The starting design was a nanobody set against Protein LURP-one-related 7 from Arabidopsis thaliana.

Target sequence: MADSETPYHPDPEDLRRIPVDLFASKKLPGLSSGDLGFADSSEHLVFILRKSSSSLKSLLDSSGVPLFSISRLHNGVWELHKGDVEKRKDLVLTVKRTSKRFSKTESEVSFAGESSENLVIKGVPFQKSCTIYSQDSIVAQTSLMYKLRQIYVGRSKFRLTIFPGSIDHSLVVAMVAIFLQG

Starting nanobody: ELQLVESGGGLVQAGGSLTVSCAASGFTFDDYAMGWSRQAPGKERELVAGITSGGSTYYADTVKGRFTISRDNAKNTLYLQMNSLKPEDTAMYYCAADQYWDSSGYEYFDYWGQGTQVTVSG

The two are predicted to dock like this:
């Protein structure tokens, strides 16, 4: 007689982990004109996206320290490097569009120097629609902040939800930034 | 200084076609997401179509299949080809630009042109 093989016992650490929301906005305390900020639910700045040149952008921490540089190549491939745009360090990942059907786009993220699985990003870039998958699991997802005639949902332009997992939040933000531009 | 100048508007019969253009200057055109919004008298501004710096497009349901947005980065020009025009398409059409991906509403664009009038009769 086959019985229930193994009782499901969720890891207590998993049960205490919750998704993190970041809110993208151009108007936040401490944000310079021309920058795009990613803030927590209390409007505390967490990351800053800054244009360095026509083909180069920087992702900075809340103190303005460069974390990554984002560059677009002629063939439409995007590269993410550690460090400042002027002193770029190691290549971290590339993002390449693999499908475009009308408004829907798919892209693949390939990590440099790792044997880990590639990630897939799907969505509608212009509408800020973006979901990042690791195989069958959702790593992160954007939600639109709709503006209703009588009701506004916050001051942010879109919300990025990052689900519990092993991928650094700054890498998730960089991938979203790349996808929504391309 | 960033400038956007629309042209090509006019009077057209229902069922007809029209192309509006937007000439851009004062910035690196390739870096910007671009869009067309429209506003009819007494109505709120409506995002009609958009295109990212990488070329991905968006269309409002009201124009999907009839309108085509395109960009010519060599000429710093944005286009909107409008086919099968209806009287409901009558509006002032505005070109807009945004360096970042904030396009869930037309008022989120950083820069706007002066508009070009499209009037569809019949």
């Amino acid at each position: 007689m086959a019985d229930s093989e193994t009782p499901y016992h969720p890891d207590p650490e998993d049960l205490r982990r919750i998704p993190v929301d970041l809110f993208a906005s151009k108007k936040l305390p401490g944000l310079s004109s021309g920058d795009l900020g990613f803030a927590d639910s209390s409007e505390h700045l967490v990351f800053i996206l800054r244009k360095s040149s026509s083909s180069l952008k920087s992702l900075l921490d809340s103190s303005g320290v460069p974390l990554f540089s984002i560059s677009r190549l002629h063939n439409g491939v995007w590269e993410l490097h550690k460090g400042d745009v002027e002193k770029r360090k190691d290549l971290v990942l590339t993002v390449k569009r693999t499908s475009k059907r009308f408004s829907k786009t798919e892209s693949e993220v390939s990590f440099a120097g790792e044997s880990s699985e590639n990630l897939v990003i799907k969505g509608v870039p212009f509408q800020k629609s973006c979901t990042i998958y690791s195989q069958d699991s959702i790593v992160a997802q954007t939600s639109l902040m709709y503006k209703l005639r009588q009701i506004y949902v916050g001051r942010s332009k879109f919300r990025l939800t990052i689900f519990p997992g092993s991928i650094d939040h700054s890498l998730v933000v960089a991938m979203v930034a790349i996808f929504l531009q391309g | 200084e960033l400038q956007l100048v629309e042209s090509g508007g006019g009077l057209v019969q229902a069922g007809g076609s029209l192309t509006v253009s937007c000439a851009a200057s004062g910035f690196t055109f390739d870096d910007y997401a671009m869009g067309w919004s429209r506003q009819a008298p007494g109505k709120e501004r409506e995002l009609v179509a958009g295109i990212t710096s990488g070329g991905s497009t968006y269309y409002a349901d009201t124009v999907k299949g009839r309108f085509t947005i395109s960009r010519d980065n060599a000429k710093n020009t944005l286009y909107l080809q409008m086919n099968s025009l209806k009287p409901e398409d009558t509006a002032m059409y505005y070109c807009a630009a945004d360096q970042y991906w904030d396009s869930s509403g037309y008022e989120y664009f950083d820069y706007w042109g002066q508009g070009t009038q499209v009037t569809v009769s019949g």

Nothing was measured: all structures and effects on binding were predicted by a model. Residues are numbered sequentially along each chain, not by an antibody scheme.

In the binder's CDR3 loop, Trp101 sat in a largely hydrophobic pocket formed by target Leu36, Leu49, Lys128, Phe158, Ala177, Leu180 and Gln181, while Tyr100 lay against target Lys26, Gly34 and Asp35. CDR2 hydrogen-bonded to the target's C-terminal end, and binder Leu47, Thr52, Tyr58 and Phe109 gathered around target Phe126. Binder Asp31 and Asp110 formed salt bridges with target Lys51 and Lys26, respectively.

## Candidate 1: positions 101, 103 and 106

Mutating the binder's Trp101 to Tyr, Ser103 to Trp and Tyr106 to Ser was predicted to be harmful. Of the original residues, only Trp101 had made substantial contact, so disturbing its pocket was a plausible cause. The mutant could not be placed reliably, leaving this unconfirmed.

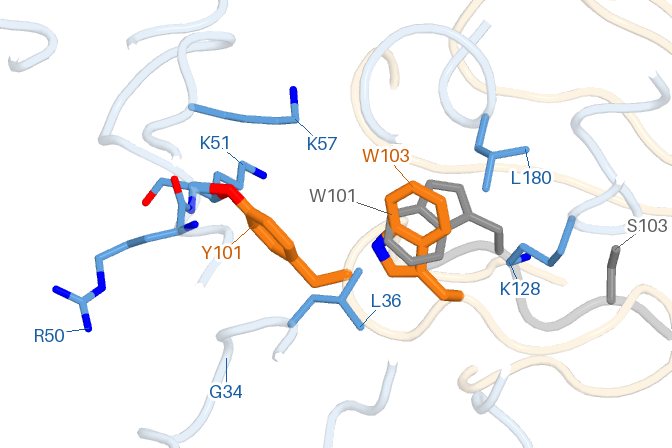
Trp101 to Tyr and Ser103 to Trp near target Leu36, Lys51 and Lys128, with the old binder laid onto the new pose (old side chains gray, new ones orange, target residues blue). In every panel, a dashed line is a polar contact in that particular model; the text goes by what most predictions agree on, which may be fewer bonds.

## Candidate 2: positions 100, 101 and 106

Tyr100 to Phe, Trp101 to Tyr and Tyr106 to Trp gave a predicted loss. All three positions stayed aromatic, but a hydroxyl was removed at 100 and added at 101, which had faced nonpolar side chains. With the new binding geometry uncertain, no single mutation could be blamed.

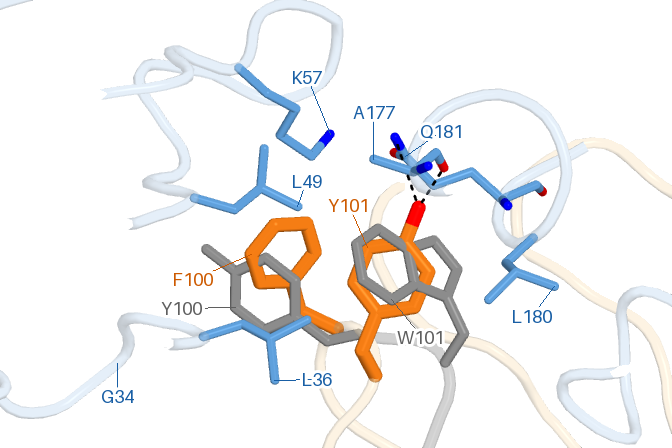
Trp101 to Tyr and Tyr100 to Phe near target Gly34, Leu36, Leu49 and Leu180.

## Candidate 3: positions 101 and 106

Pairing Trp101 to Leu with Tyr106 to Trp was predicted to be harmful. Leucine is hydrophobic but lacks a broad, flat ring and may have filled the pocket poorly, although no dependable pose emerged to show this.

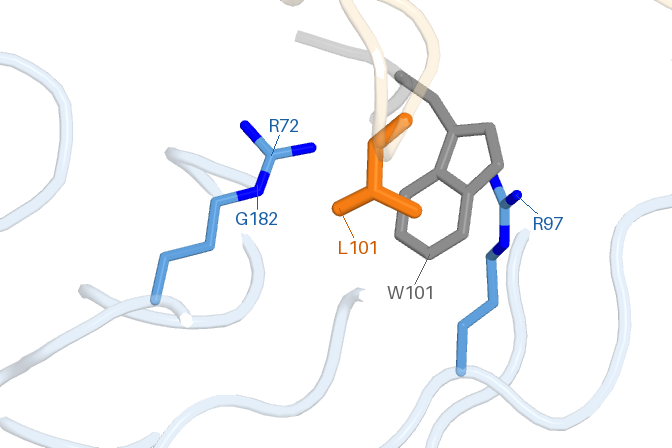
Trp101 to Leu with target Arg72, Arg97 and Gly182, the old binder laid onto the new pose.

## Candidate 4: positions 104 and 107

Ser104 to Ala and Glu107 to Gln were predicted to be harmless but no improvement. The alanine met target Leu144, position 107 remained without lasting contact, and binder Gly54 lost a hydrogen bond to target Arg97. Neither mutation was kept.

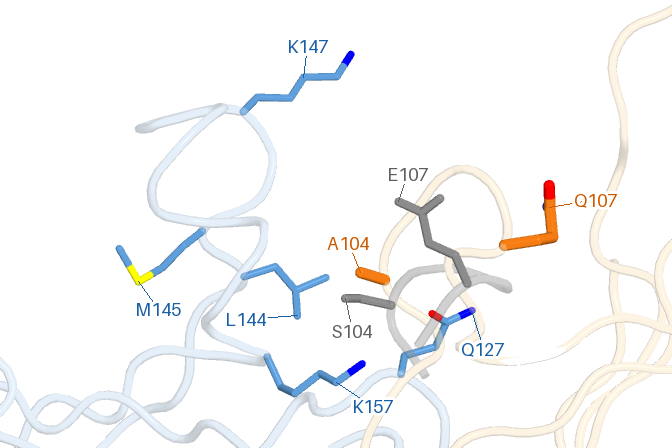
Ser104 to Ala and Glu107 to Gln near target Gln127, Leu144 and Lys147.

## Candidate 5: positions 100 and 102

Tyr100 to Trp with Asp102 to Gly left predicted binding about the same. The larger ring reached target Leu36, Leu49, Arg50 and Lys57, while glycine gave up the aspartate's contacts with target Lys26 and Lys157. The binder shifted, and gains and losses may have cancelled. The starting design remained the best design so far.

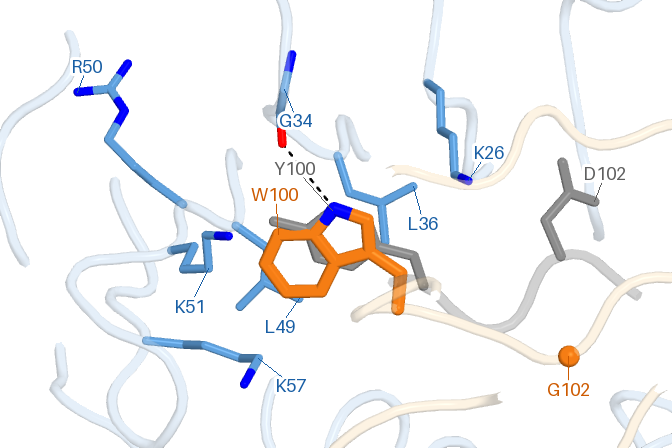
Tyr100 to Trp and Asp102 to Gly near target Lys26, Leu36, Leu49 and Lys57.

## Candidate 6: positions 27 and 101

Phe27 to Arg and Trp101 to Phe brought a predicted gain. Phe101 kept most of the pocket contacts, though it lost target Phe158 and the backbone hydrogen bond to target Lys128. Its compact, nonpolar ring may have suited the pocket. Position 27 in CDR1 had no stable contact before or after, but an indirect contribution could not be excluded. Both mutations were carried forward.

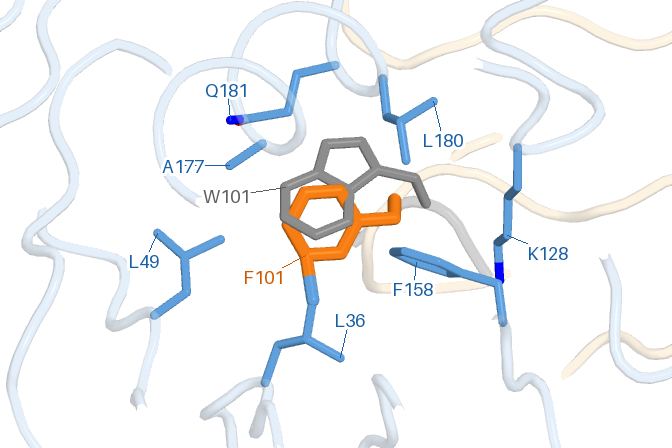
Trp101 to Phe among target Leu36, Leu49, Phe158, Ala177 and Leu180.

## Candidate 7: positions 27 and 106

Reverting Arg27 to Phe while mutating Tyr106 to Trp produced a large predicted loss. Arg27 had held no target residue, and Tyr106 had only grazed target Tyr146. The mutant's placement was unreliable, and the contacts did not explain the drop.

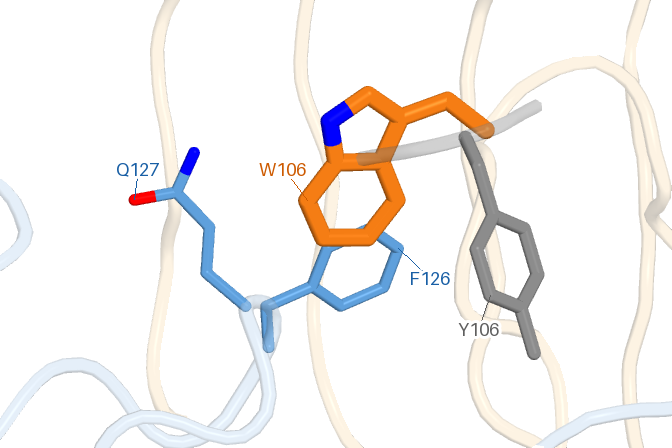
Tyr106 to Trp with target Phe126 and Gln127, the old binder laid onto the new pose.

## Candidate 8: positions 27 and 101

Arg27 to Phe combined with Phe101 to Tyr was predicted to be harmful. Tyrosine still met target Leu36, Leu49 and Lys128, but lost the helix residues Ala177, Leu180 and Gln181. Burying a hydroxyl without a partner is costly, which may explain the poorer fit, though the reversion could also have mattered.

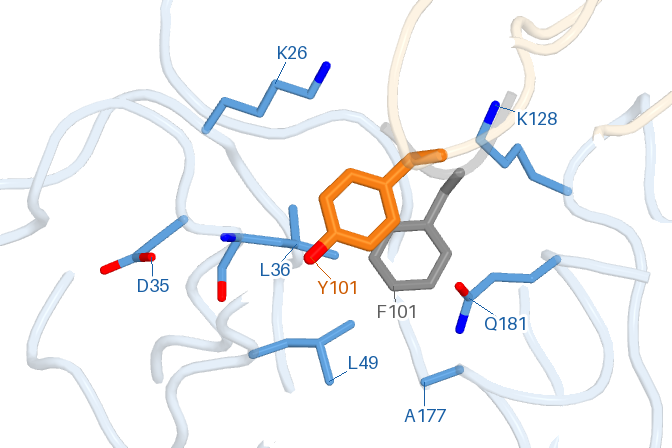
Phe101 to Tyr near target Leu36, Leu49, Lys128 and Ala177.

## Candidate 9: positions 27, 33 and 106

With Arg27 to Phe, Ala33 to Thr and Tyr106 to Trp, the predicted loss was large. Ala33 had only brushed target Phe126, and threonine there did not rescue the mutations of candidate 7. No trustworthy pose was available to explain why. Candidate 6 remained the best design so far.

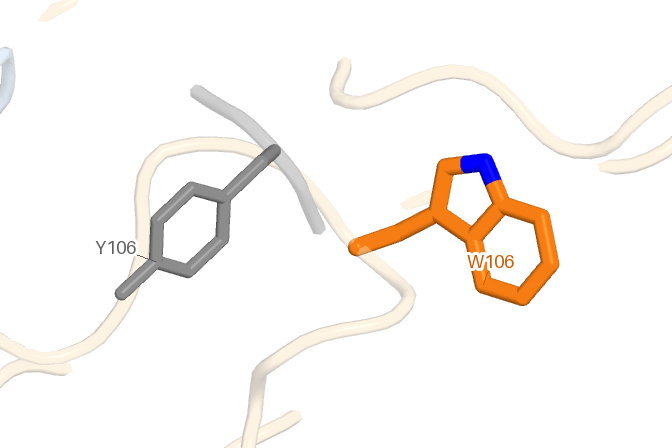
Tyr106 to Trp, the old binder laid onto the new pose, with no target residue close enough to draw.

## Candidate 10: positions 27, 102, 103 and 106

Arg27 to Phe, Asp102 to Gly, Ser103 to Glu and Tyr106 to Trp together gave a large predicted gain. Positions 102 and 103 had previously only skimmed the target. In a shifted pose, the Gly102 backbone hydrogen-bonded to target Lys128, while Glu103 formed a salt bridge with target Lys26 and rested against Ser156. Binder Phe27 and Trp106 made no persistent contact.

Only the mutations at 102 and 103 separated this design from candidate 7, so that pair accounted for the reversal. Glycine's flexibility may have let the loop bring the neighboring acid to a lysine. All four mutations were carried forward.

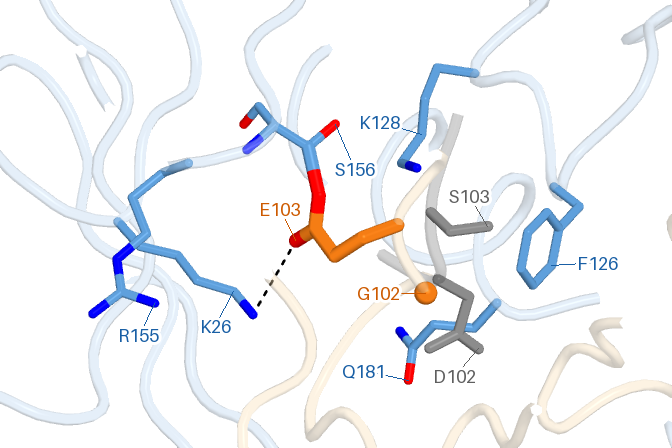
Ser103 to Glu and Asp102 to Gly near target Lys26, Lys128 and Ser156.

## Candidate 11: position 56

On its own, Ser56 to His was predicted to be harmful. This CDR2 serine had hydrogen-bonded to target Thr105 and the Gly182 backbone. Histidine stayed against target Pro125 but exchanged those bonds for one to the backbone of target Ser103, suggesting that a small hydroxyl fitted better than a bulky ring.

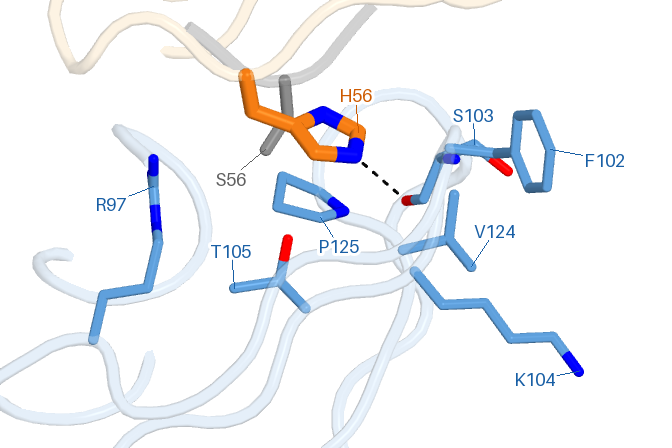
Ser56 to His near target Ser103, Thr105 and Pro125.

## Candidate 12: positions 53 and 107

Ser53 to Glu and Glu107 to Gln made little predicted difference. Glu53 replaced hydrogen bonds to target Arg72 with salt bridges to Arg72 and Lys57, while Gln107 scarcely reached target Arg155. Losses elsewhere, including binder Asp30's bond to target Arg72, may have offset the new charge pairs. Candidate 10 stayed the best design so far.

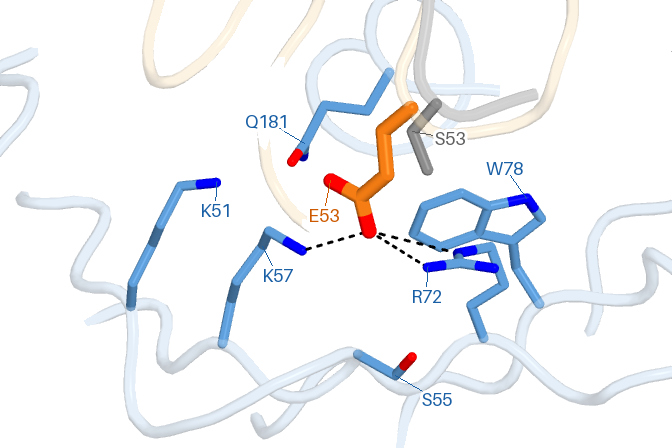
Ser53 to Glu near target Lys57, Arg72 and Gln181.

## Candidate 13: positions 53, 100 and 103

The combination of Ser53 to Glu, Tyr100 to Trp and Glu103 to Asp was predicted to be helpful. Glu53 again paired with target Lys57 and Arg72, and now also lay against Trp78. Trp100 kept the tyrosine's contacts with target Leu36 and Leu49 and spread to Lys26, Arg50 and Lys51. The shorter acid at 103 switched its salt bridge from target Lys26 to Lys128.

Glu53 and Trp100 had each appeared in a neutral candidate, so the gain may have depended on context, and no mutation could be credited alone. All three were kept.

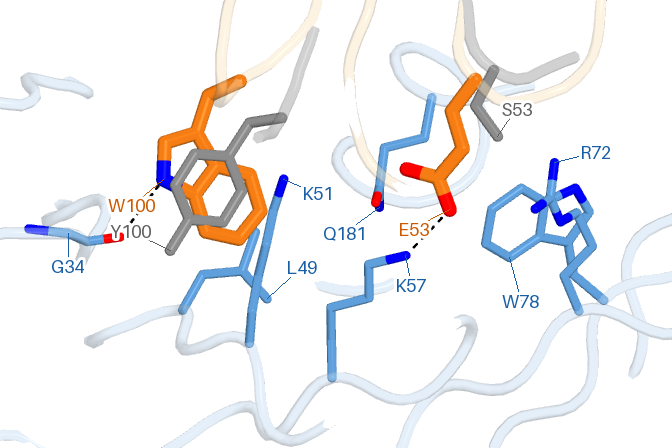
Tyr100 to Trp and Ser53 to Glu near target Leu49, Lys57, Arg72 and Trp78.

## Candidate 14: positions 27, 64 and 103

Phe27 to Arg, Lys64 to Arg and Asp103 to Ser were predicted to be harmless, without a gain. Serine gave up the salt bridge to target Lys128, while framework Arg64 reached target Phe102, perhaps compensating. Position 27 again found no steady partner. These mutations were not retained.

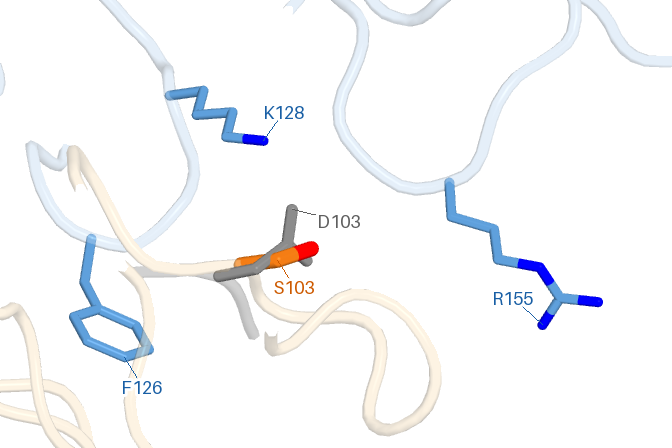
Asp103 to Ser near target Phe126, Lys128 and Arg155.

## The resulting design

Candidate 13 was the best overall, a large predicted gain over the start. Its net mutations were Ser53 to Glu, Tyr100 to Trp, Trp101 to Phe, Asp102 to Gly, Ser103 to Asp and Tyr106 to Trp.

Final nanobody: ELQLVESGGGLVQAGGSLTVSCAASGFTFDDYAMGWSRQAPGKERELVAGITEGGSTYYADTVKGRFTISRDNAKNTLYLQMNSLKPEDTAMYYCAADQWFGDSGWEYFDYWGQGTQVTVSG

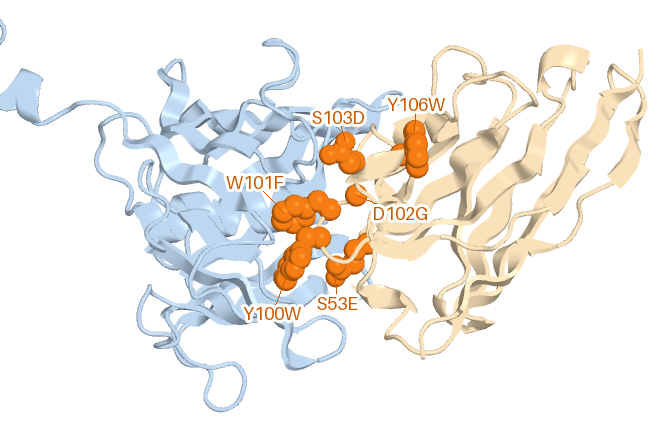
The final complex, with the target pale blue, the binder pale orange and side chains that differ from the start as orange spheres.

The predictions favored an aromatic center bordered by acids. At binder position 101, that meant phenylalanine in the pocket beside target Leu36, Ala177 and Leu180, with a broad ring at 100 along the strand carrying target Leu49 to Lys51. Glycine at 102 followed by an acid at 103 was the best-supported improvement, although a later candidate tolerated serine at 103. Binder acids at 31, 53, 98 and 110 complemented target Lys26, Lys57 and Arg72, but extra salt bridges did not guarantee a predicted gain. Binder Thr52, Tyr58 and Phe109 covered target Phe126 and were never varied.

The predictions also favored keeping the small serine at binder position 56 rather than histidine, and avoiding tyrosine or leucine at 101, though those were only tried alongside other mutations. Trp106 called for caution: it made no lasting contact, and every candidate carrying it without the changes at 102 and 103 was a predicted loss.